User: A tyrosine on an exposed loop marks this site on an Actinomycetes GTPase HflX N-terminal domain-containing protein.
The target sequence is: MVLAGKDALLVGYFSAEQKRYTVLMDELAAAVETLGARVVGRSVQRRGVSDGGVRTMDRPYSSRTLVSGGKVREIASACERTGAEAVVFLNPLTDHQREVLSETFGCSVISAVDLPA
The starting 64-residue minibinder is: QRRDSILLRLLKRYFEELSEEYQREKEKRQHGGDDDDDDDRHIFEDLKSQYQEMKNALKKKLNQ

In silico complex, binder last:
């Protein structure tokens, strides 16, 4: 996939222990911009357990989409609002996750691991 | 080349953090305890998968 000249949304899913997740997302933005894309938004989901797990609302990884269903809808809405042509995840995605997410967002979905170095 | 690209530095940093998290969770399972319920197993299996995928992906980029 070619990112040059495209508008991109960035997504990251992090554990509660990854407190410097904004540094990782800033570096992802810099990498994507170096490839010629414009970053039109960011979305972050953090996993964590705050109260001993009464709802366990800081969700584990989803095998289908990586991120929660609510986050998927949030990203889809952002794609429509911004006209994003690609969604770039920091995290690796399985082929199944990538297919489901691409279908749901209506645009290209790629992981940072698949970008050219 | 000595200098890593911005992307490669990012991927290495993320992998290091993921690797540390995976090793901590793996040690907890080996010592047993409350971490063996169904939710904890699912979380650990997903974490293990993420670690393995990052490891493989980073190896490929370093060989290119």
């Amino acid at each position: 996939m070619v990112l040059a000249g495209k508008d991109a949304l960035l997504v990251g899913y992090f554990s509660a222990e990854q407190k410097r997740y904004t540094v990782l997302m800033d570096e992802l933005a810099a990498a994507v911009e170096t490839l010629g894309a414009r970053v039109v938004g960011r979305s972050v989901q953090r996993r964590g357990v705050s109260d001993g797990g009464v709802r366990t609302m800081d969700r584990p990884y989803s095998s289908r989409t990586l991120v929660s269903g609510g986050k998927v809808r949030e990203i889809a809405s952002a794609c429509e609002r911004t006209g994003a042509e690609a969604v770039v995840f920091l995290n690796p995605l399985t082929d199944h996750q990538r297919e489901v997410l691409s279908e749901t967002f209506g645009c290209s979905v790629i992981s940072a691991v698949d970008l050219p170095a | 080349q000595r200098r890593d690209s911005i992307l490669l530095r990012l991927l290495k940093r993320y992998f290091e953090e993921l690797s540390e998290e995976y090793q901590r969770e793996k040690e907890k399972r080996q010592h047993g305890g409350d971490d063996d319920d169904d939710d904890d197993r699912h979380i650990f299996e997903d974490l293990k998968s993420q670690y393995q995928e990052m490891k493989n992906a980073l190896k490929k980029k370093l060989n290119q």
How do they meet?

Advisor: The binder's first helix lies against a largely nonpolar patch including the target's Leu24, Ala31 and Leu90. Its second helix runs past the target's Tyr61, Pro92 and Val113. All structures and binding effects here, however believable, are computed rather than measured.

User: Call the best design so far the parent. How does a candidate fare with lysine in place of the binder's Arg13 and glutamine in place of Asp46?

Advisor: It ranks higher and becomes the parent. On the first helix, Lys13 preserves arginine's salt bridge to target Glu27. On the second, Gln46 keeps target Tyr61 and also reaches Leu66. The longer, neutral side chain may suit that surface, though neither replacement is tested alone.

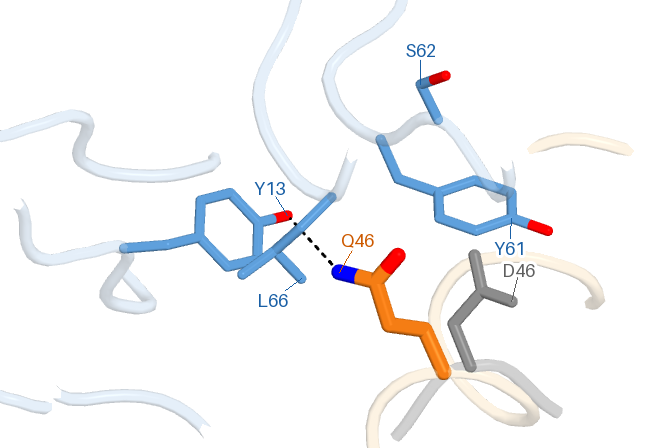
Glutamine (orange) in place of Asp46 (gray), with target Tyr61 and Leu66 in blue. These views use one predicted model apiece and draw its polar contacts as dashes; only those that persist from model to model count as bonds in the text.

User: What about histidine in place of Ile43?

Advisor: It ranks about level, so the parent stays. Either side chain on the second helix rests against target Arg47, and a new salt bridge from binder Asp40 to that arginine brings no evident advantage.

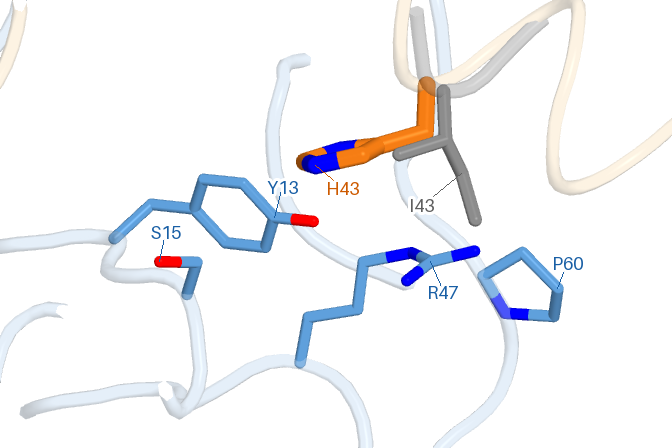
Histidine in place of Ile43, near target Arg47 and Pro60.

User: Asparagine in place of Gln46, with tyrosine in place of Lys61?

Advisor: The pair is predicted to diminish binding. Asn46 hydrogen-bonds to target Tyr61 but loses Leu66. Near the binder's end, Lys61 bonds to the target backbone at Val113 and Leu115; tyrosine keeps only the Leu115 bond and leans on Ala117. Either loss could matter.

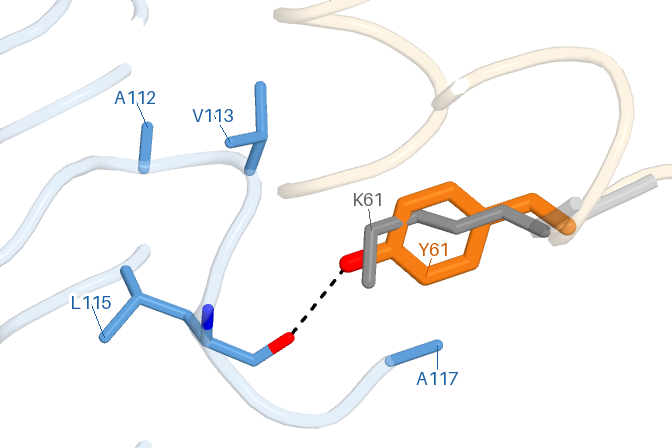
Tyrosine in place of Lys61, near target Val113, Leu115 and Ala117.

User: Proline in place of Arg24, and asparagine in place of Lys61?

Advisor: This candidate ranks far lower, and no reliable bound arrangement emerges. In the parent, Arg24 pairs with target Glu17 while Lys61 holds the target backbone. Proline may disrupt the first helix, and asparagine may be too short to substitute for lysine.

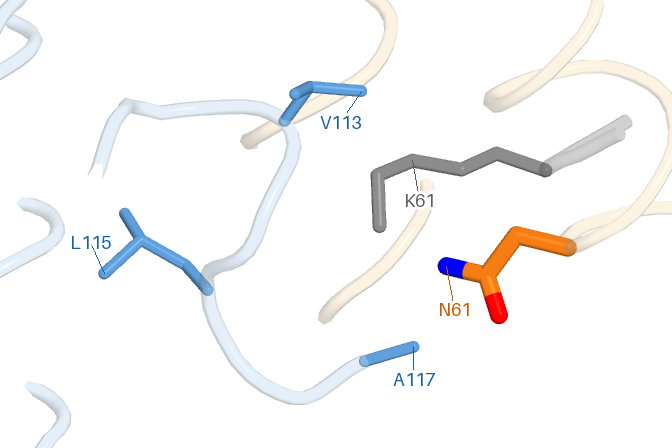
Asparagine in place of Lys61, near target Val113 and Leu115.

User: How about lysine in place of Glu21 and serine in place of Gln50?

Advisor: By the score, it is far inferior. On the first helix, Glu21 bonds to target Ser15 and pairs with Arg47, whereas lysine hardly reaches the target and shares that arginine's charge. On the second, serine loses glutamine's hydrogen bond to the backbone of target Pro92. Both plausibly contribute.

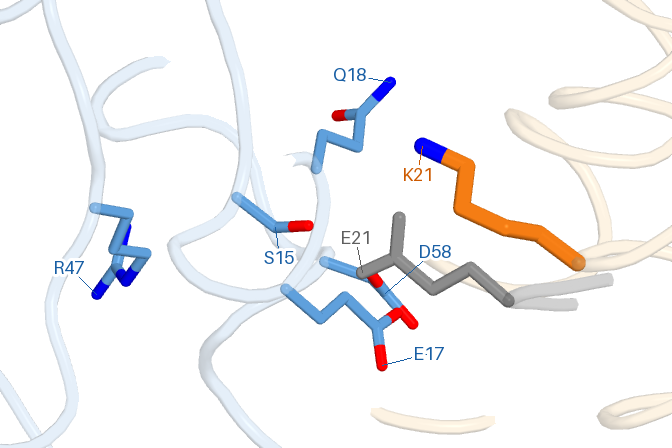
Lysine in place of Glu21, near target Ser15 and Arg47.

User: Leucine in place of Lys13?

Advisor: Predicted binding is essentially unchanged. Leucine still touches target Leu24 but gives up the salt bridge to Glu27, which suggests that this charge pair is dispensable.

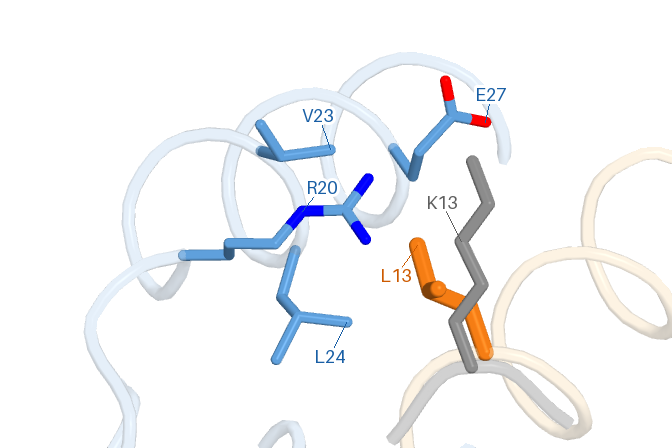
Leucine in place of Lys13, near target Leu24 and Glu27.

User: And tryptophan in place of Leu7?

Advisor: That is predicted to diminish binding sharply. Leu7, early in the first helix, nestles among target Ala31, Ala112 and Leu115. Tryptophan adds target Leu28, Val32 and Leu35, so lost contacts cannot explain the result. Its ring may be too bulky to sit comfortably.

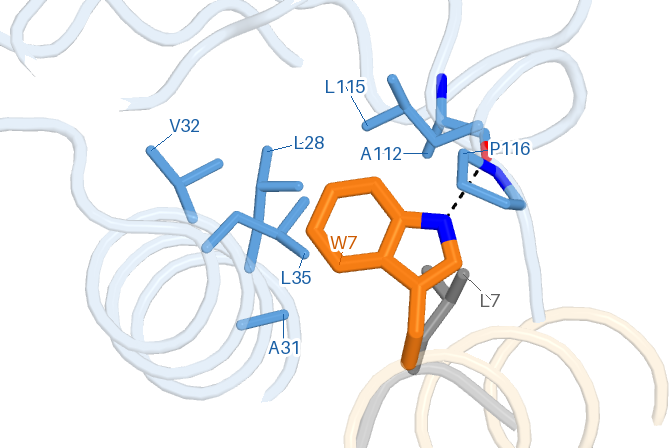
Tryptophan in place of Leu7, near target Ala31, Leu35 and Leu115.

User: Methionine in place of Gln46?

Advisor: The candidate roughly ties with the parent. Methionine stays against target Tyr61 without reaching Leu66, so neither that extra contact nor glutamine's amide appears essential.

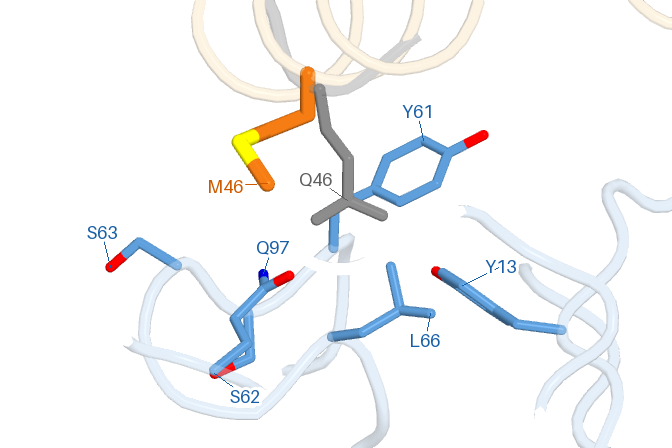
Methionine in place of Gln46, near target Tyr61 and Leu66.

User: What happens with phenylalanine in place of Tyr14 and glutamine in place of His42?

Advisor: The ranking hardly moves. Phenylalanine loses the hydrogen bond to target Asn91 and the contact with Leu24, but lies against the target's Phe14, Leu90 and Asn91. Gln42 only grazes target Tyr61, where histidine rests. The binder's hydroxyl seems optional when the ring remains.

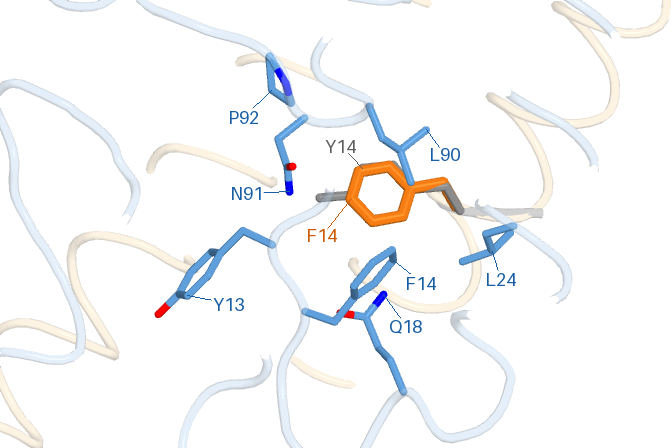
Phenylalanine in place of Tyr14, near target Phe14, Leu90 and Asn91.

User: Serine in place of both Tyr14 and Leu18?

Advisor: It ranks far lower, with no trustworthy placement of the binder. Serine removes the ring that covers target Leu24 and Leu90. Leu18 has no consistent target contact but might support the binder's fold, so the cause remains uncertain.

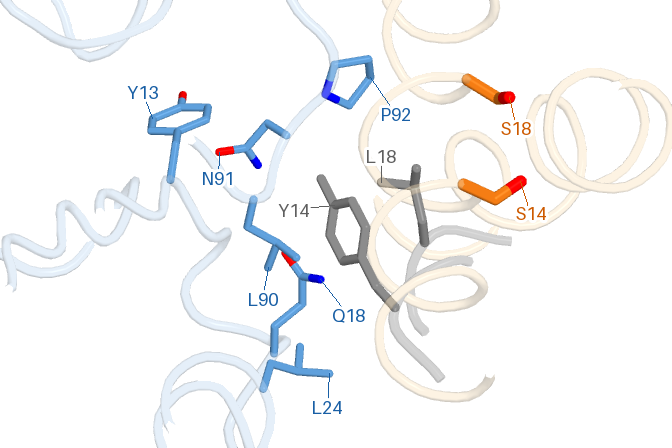
Serine in place of Tyr14 and Leu18, overlaid on the parent's pose near target Leu24 and Leu90.

User: Phenylalanine in place of Leu18, with serine in place of Gln46?

Advisor: This pair is far inferior by the score. Phe18 now reaches target Tyr61, while Ser46 trades target Leu66 for Pro60 and a backbone bond to Tyr61. Meanwhile the binder's Ile6, Lys13 and Tyr14 lose some packing, suggesting that the first helix is displaced.

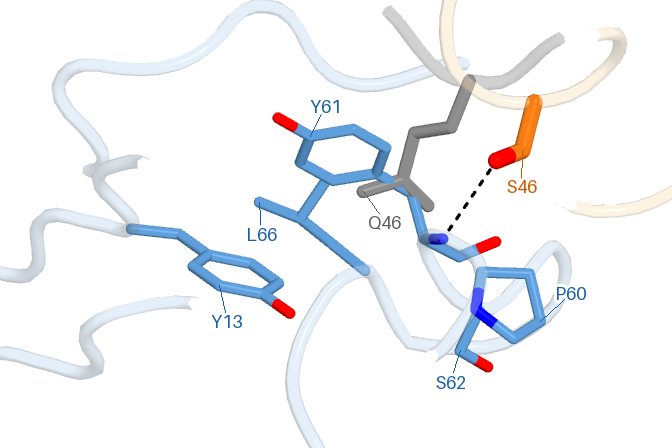
Serine in place of Gln46, near target Pro60 and Tyr61.

User: Isoleucine in place of Glu21, and phenylalanine in place of Lys61?

Advisor: Together they rank lower. Ile21 touches target Gln18, and Phe61 touches target Val113 and Ala117. That packing apparently fails to repay the lost salt bridge to target Arg47 and the hydrogen bonds at both positions.

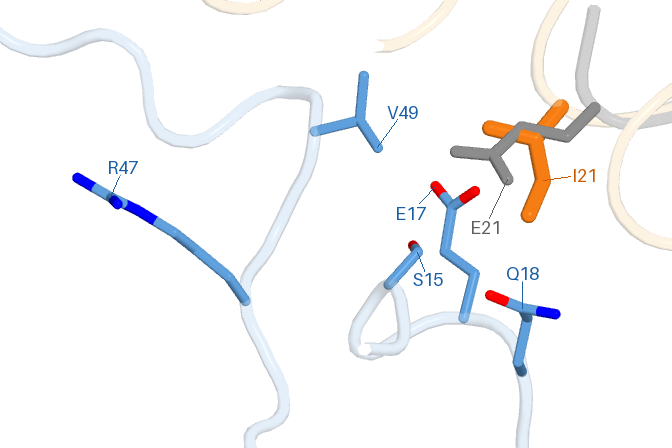
Isoleucine in place of Glu21, near target Gln18 and Arg47.

User: What of serine in place of Glu21 and tryptophan in place of Met54?

Advisor: Binding is predicted to diminish greatly. Serine loses target Arg47 and only brushes Ser15. On the second helix, tryptophan keeps target Pro92 but leaves Val113 for Leu90 and Asn91, and binder Gln50 loses its backbone bond. Lost charge, added bulk or both may be responsible.

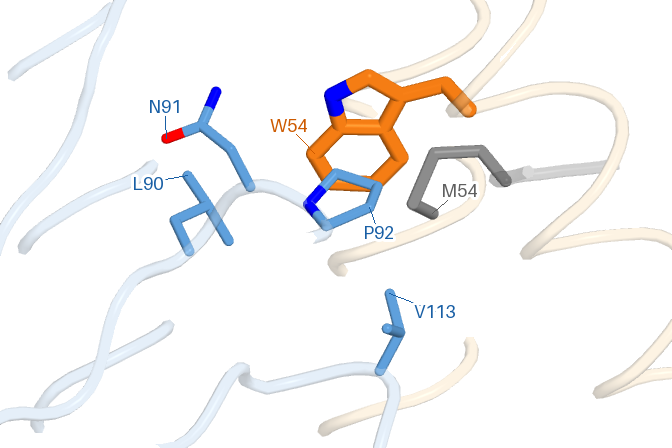
Tryptophan in place of Met54, near target Leu90, Pro92 and Val113.

User: Asparagine in place of Asp39?

Advisor: It is neither superior nor inferior by the score. Early in the second helix, asparagine settles against target Arg59, which the parent's aspartate only skims, without apparent benefit.

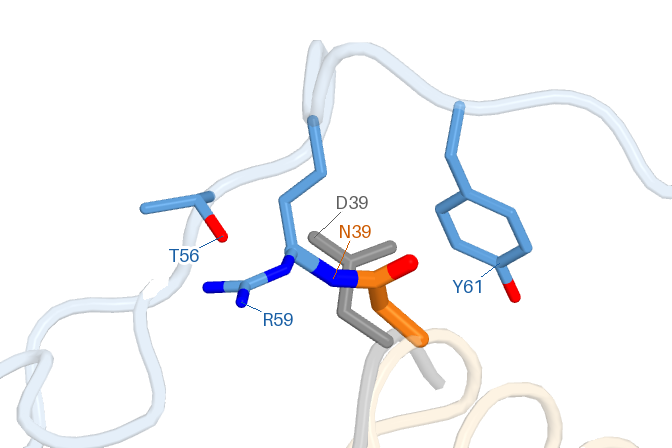
Asparagine in place of Asp39, near target Arg59.

User: Lysine in place of Leu7, plus arginine in place of Lys28?

Advisor: That candidate ranks far lower. Lys7 abandons target Ala31 and Ala112 for the backbone of Val113 and Leu115, and binder Lys61 loses its bond to Val113. Arg28 gains a salt bridge to target Glu17 but approaches the like-charged Arg55. Vacating leucine's nonpolar niche is a plausible cause, though not an isolated one.

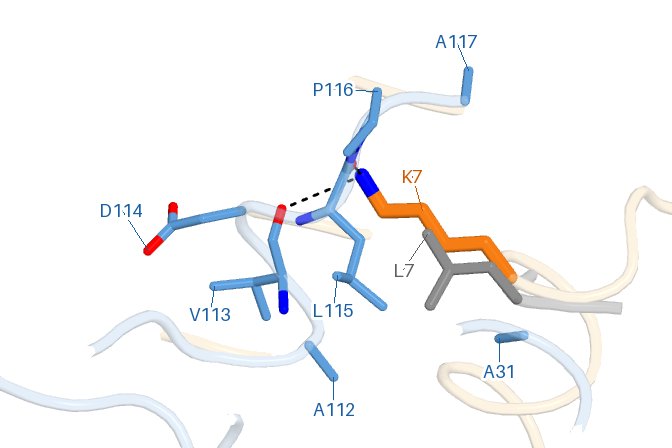
Lysine in place of Leu7, near target Ala31, Val113 and Leu115.

User: Methionine in place of Glu53?

Advisor: This replacement is predicted to boost binding, and it is kept. On the second helix, methionine retains glutamate's contact with target Pro92 and adds Thr94; an uncharged chain probably suits this loop better. Binder His42 also gains contacts with target Arg59 and Pro60, so the benefit may not be wholly local.

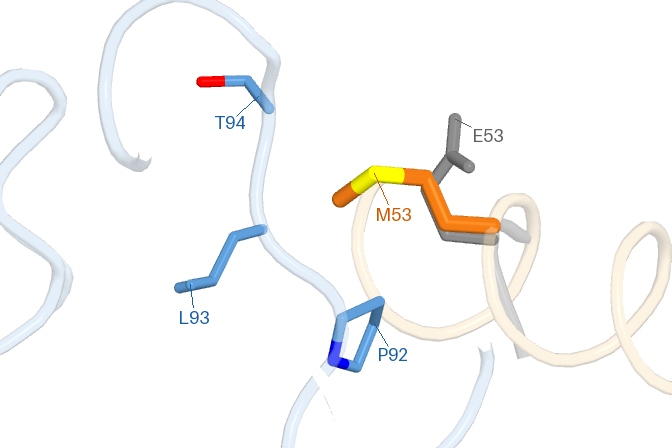
Methionine in place of Glu53, near target Pro92 and Thr94.

User: Which design is best overall?

Advisor: The one with lysine in place of Arg13, glutamine in place of Asp46 and methionine in place of Glu53. It ranks far higher than the start, with a confidently predicted interface.
Its sequence is: QRRDSILLRLLKKYFEELSEEYQREKEKRQHGGDDDDDDDRHIFEQLKSQYQMMKNALKKKLNQ

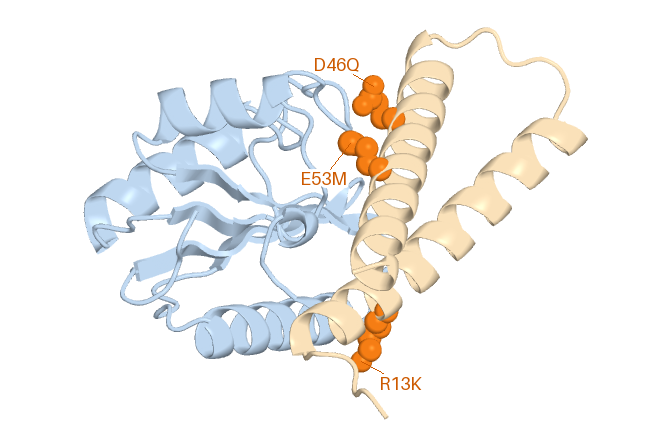
The final complex, with the target pale blue, the binder pale orange and the replaced side chains as orange spheres.

User: So what does this target want from a binder?

Advisor: On the first helix, the predictions favor nonpolar side chains at Ile6, Leu7, Leu10 and Leu11, an aromatic ring at position 14, and Glu21 facing target Arg47. On the second, they favor a long, neutral side chain at position 46 beside target Tyr61; Gln50, Met53 and Met54 around target Pro92; and Lys61 bonding to the target backbone. Binder positions 13, 39 and 43 appear more tolerant.

The clearest thing to avoid is tryptophan's bulk at position 7. Paired replacements also argue, less directly, against charge there, proline in the first helix, shrinking positions 14 and 18 together, large rings at 18 or 54, and giving up Glu21 or Lys61.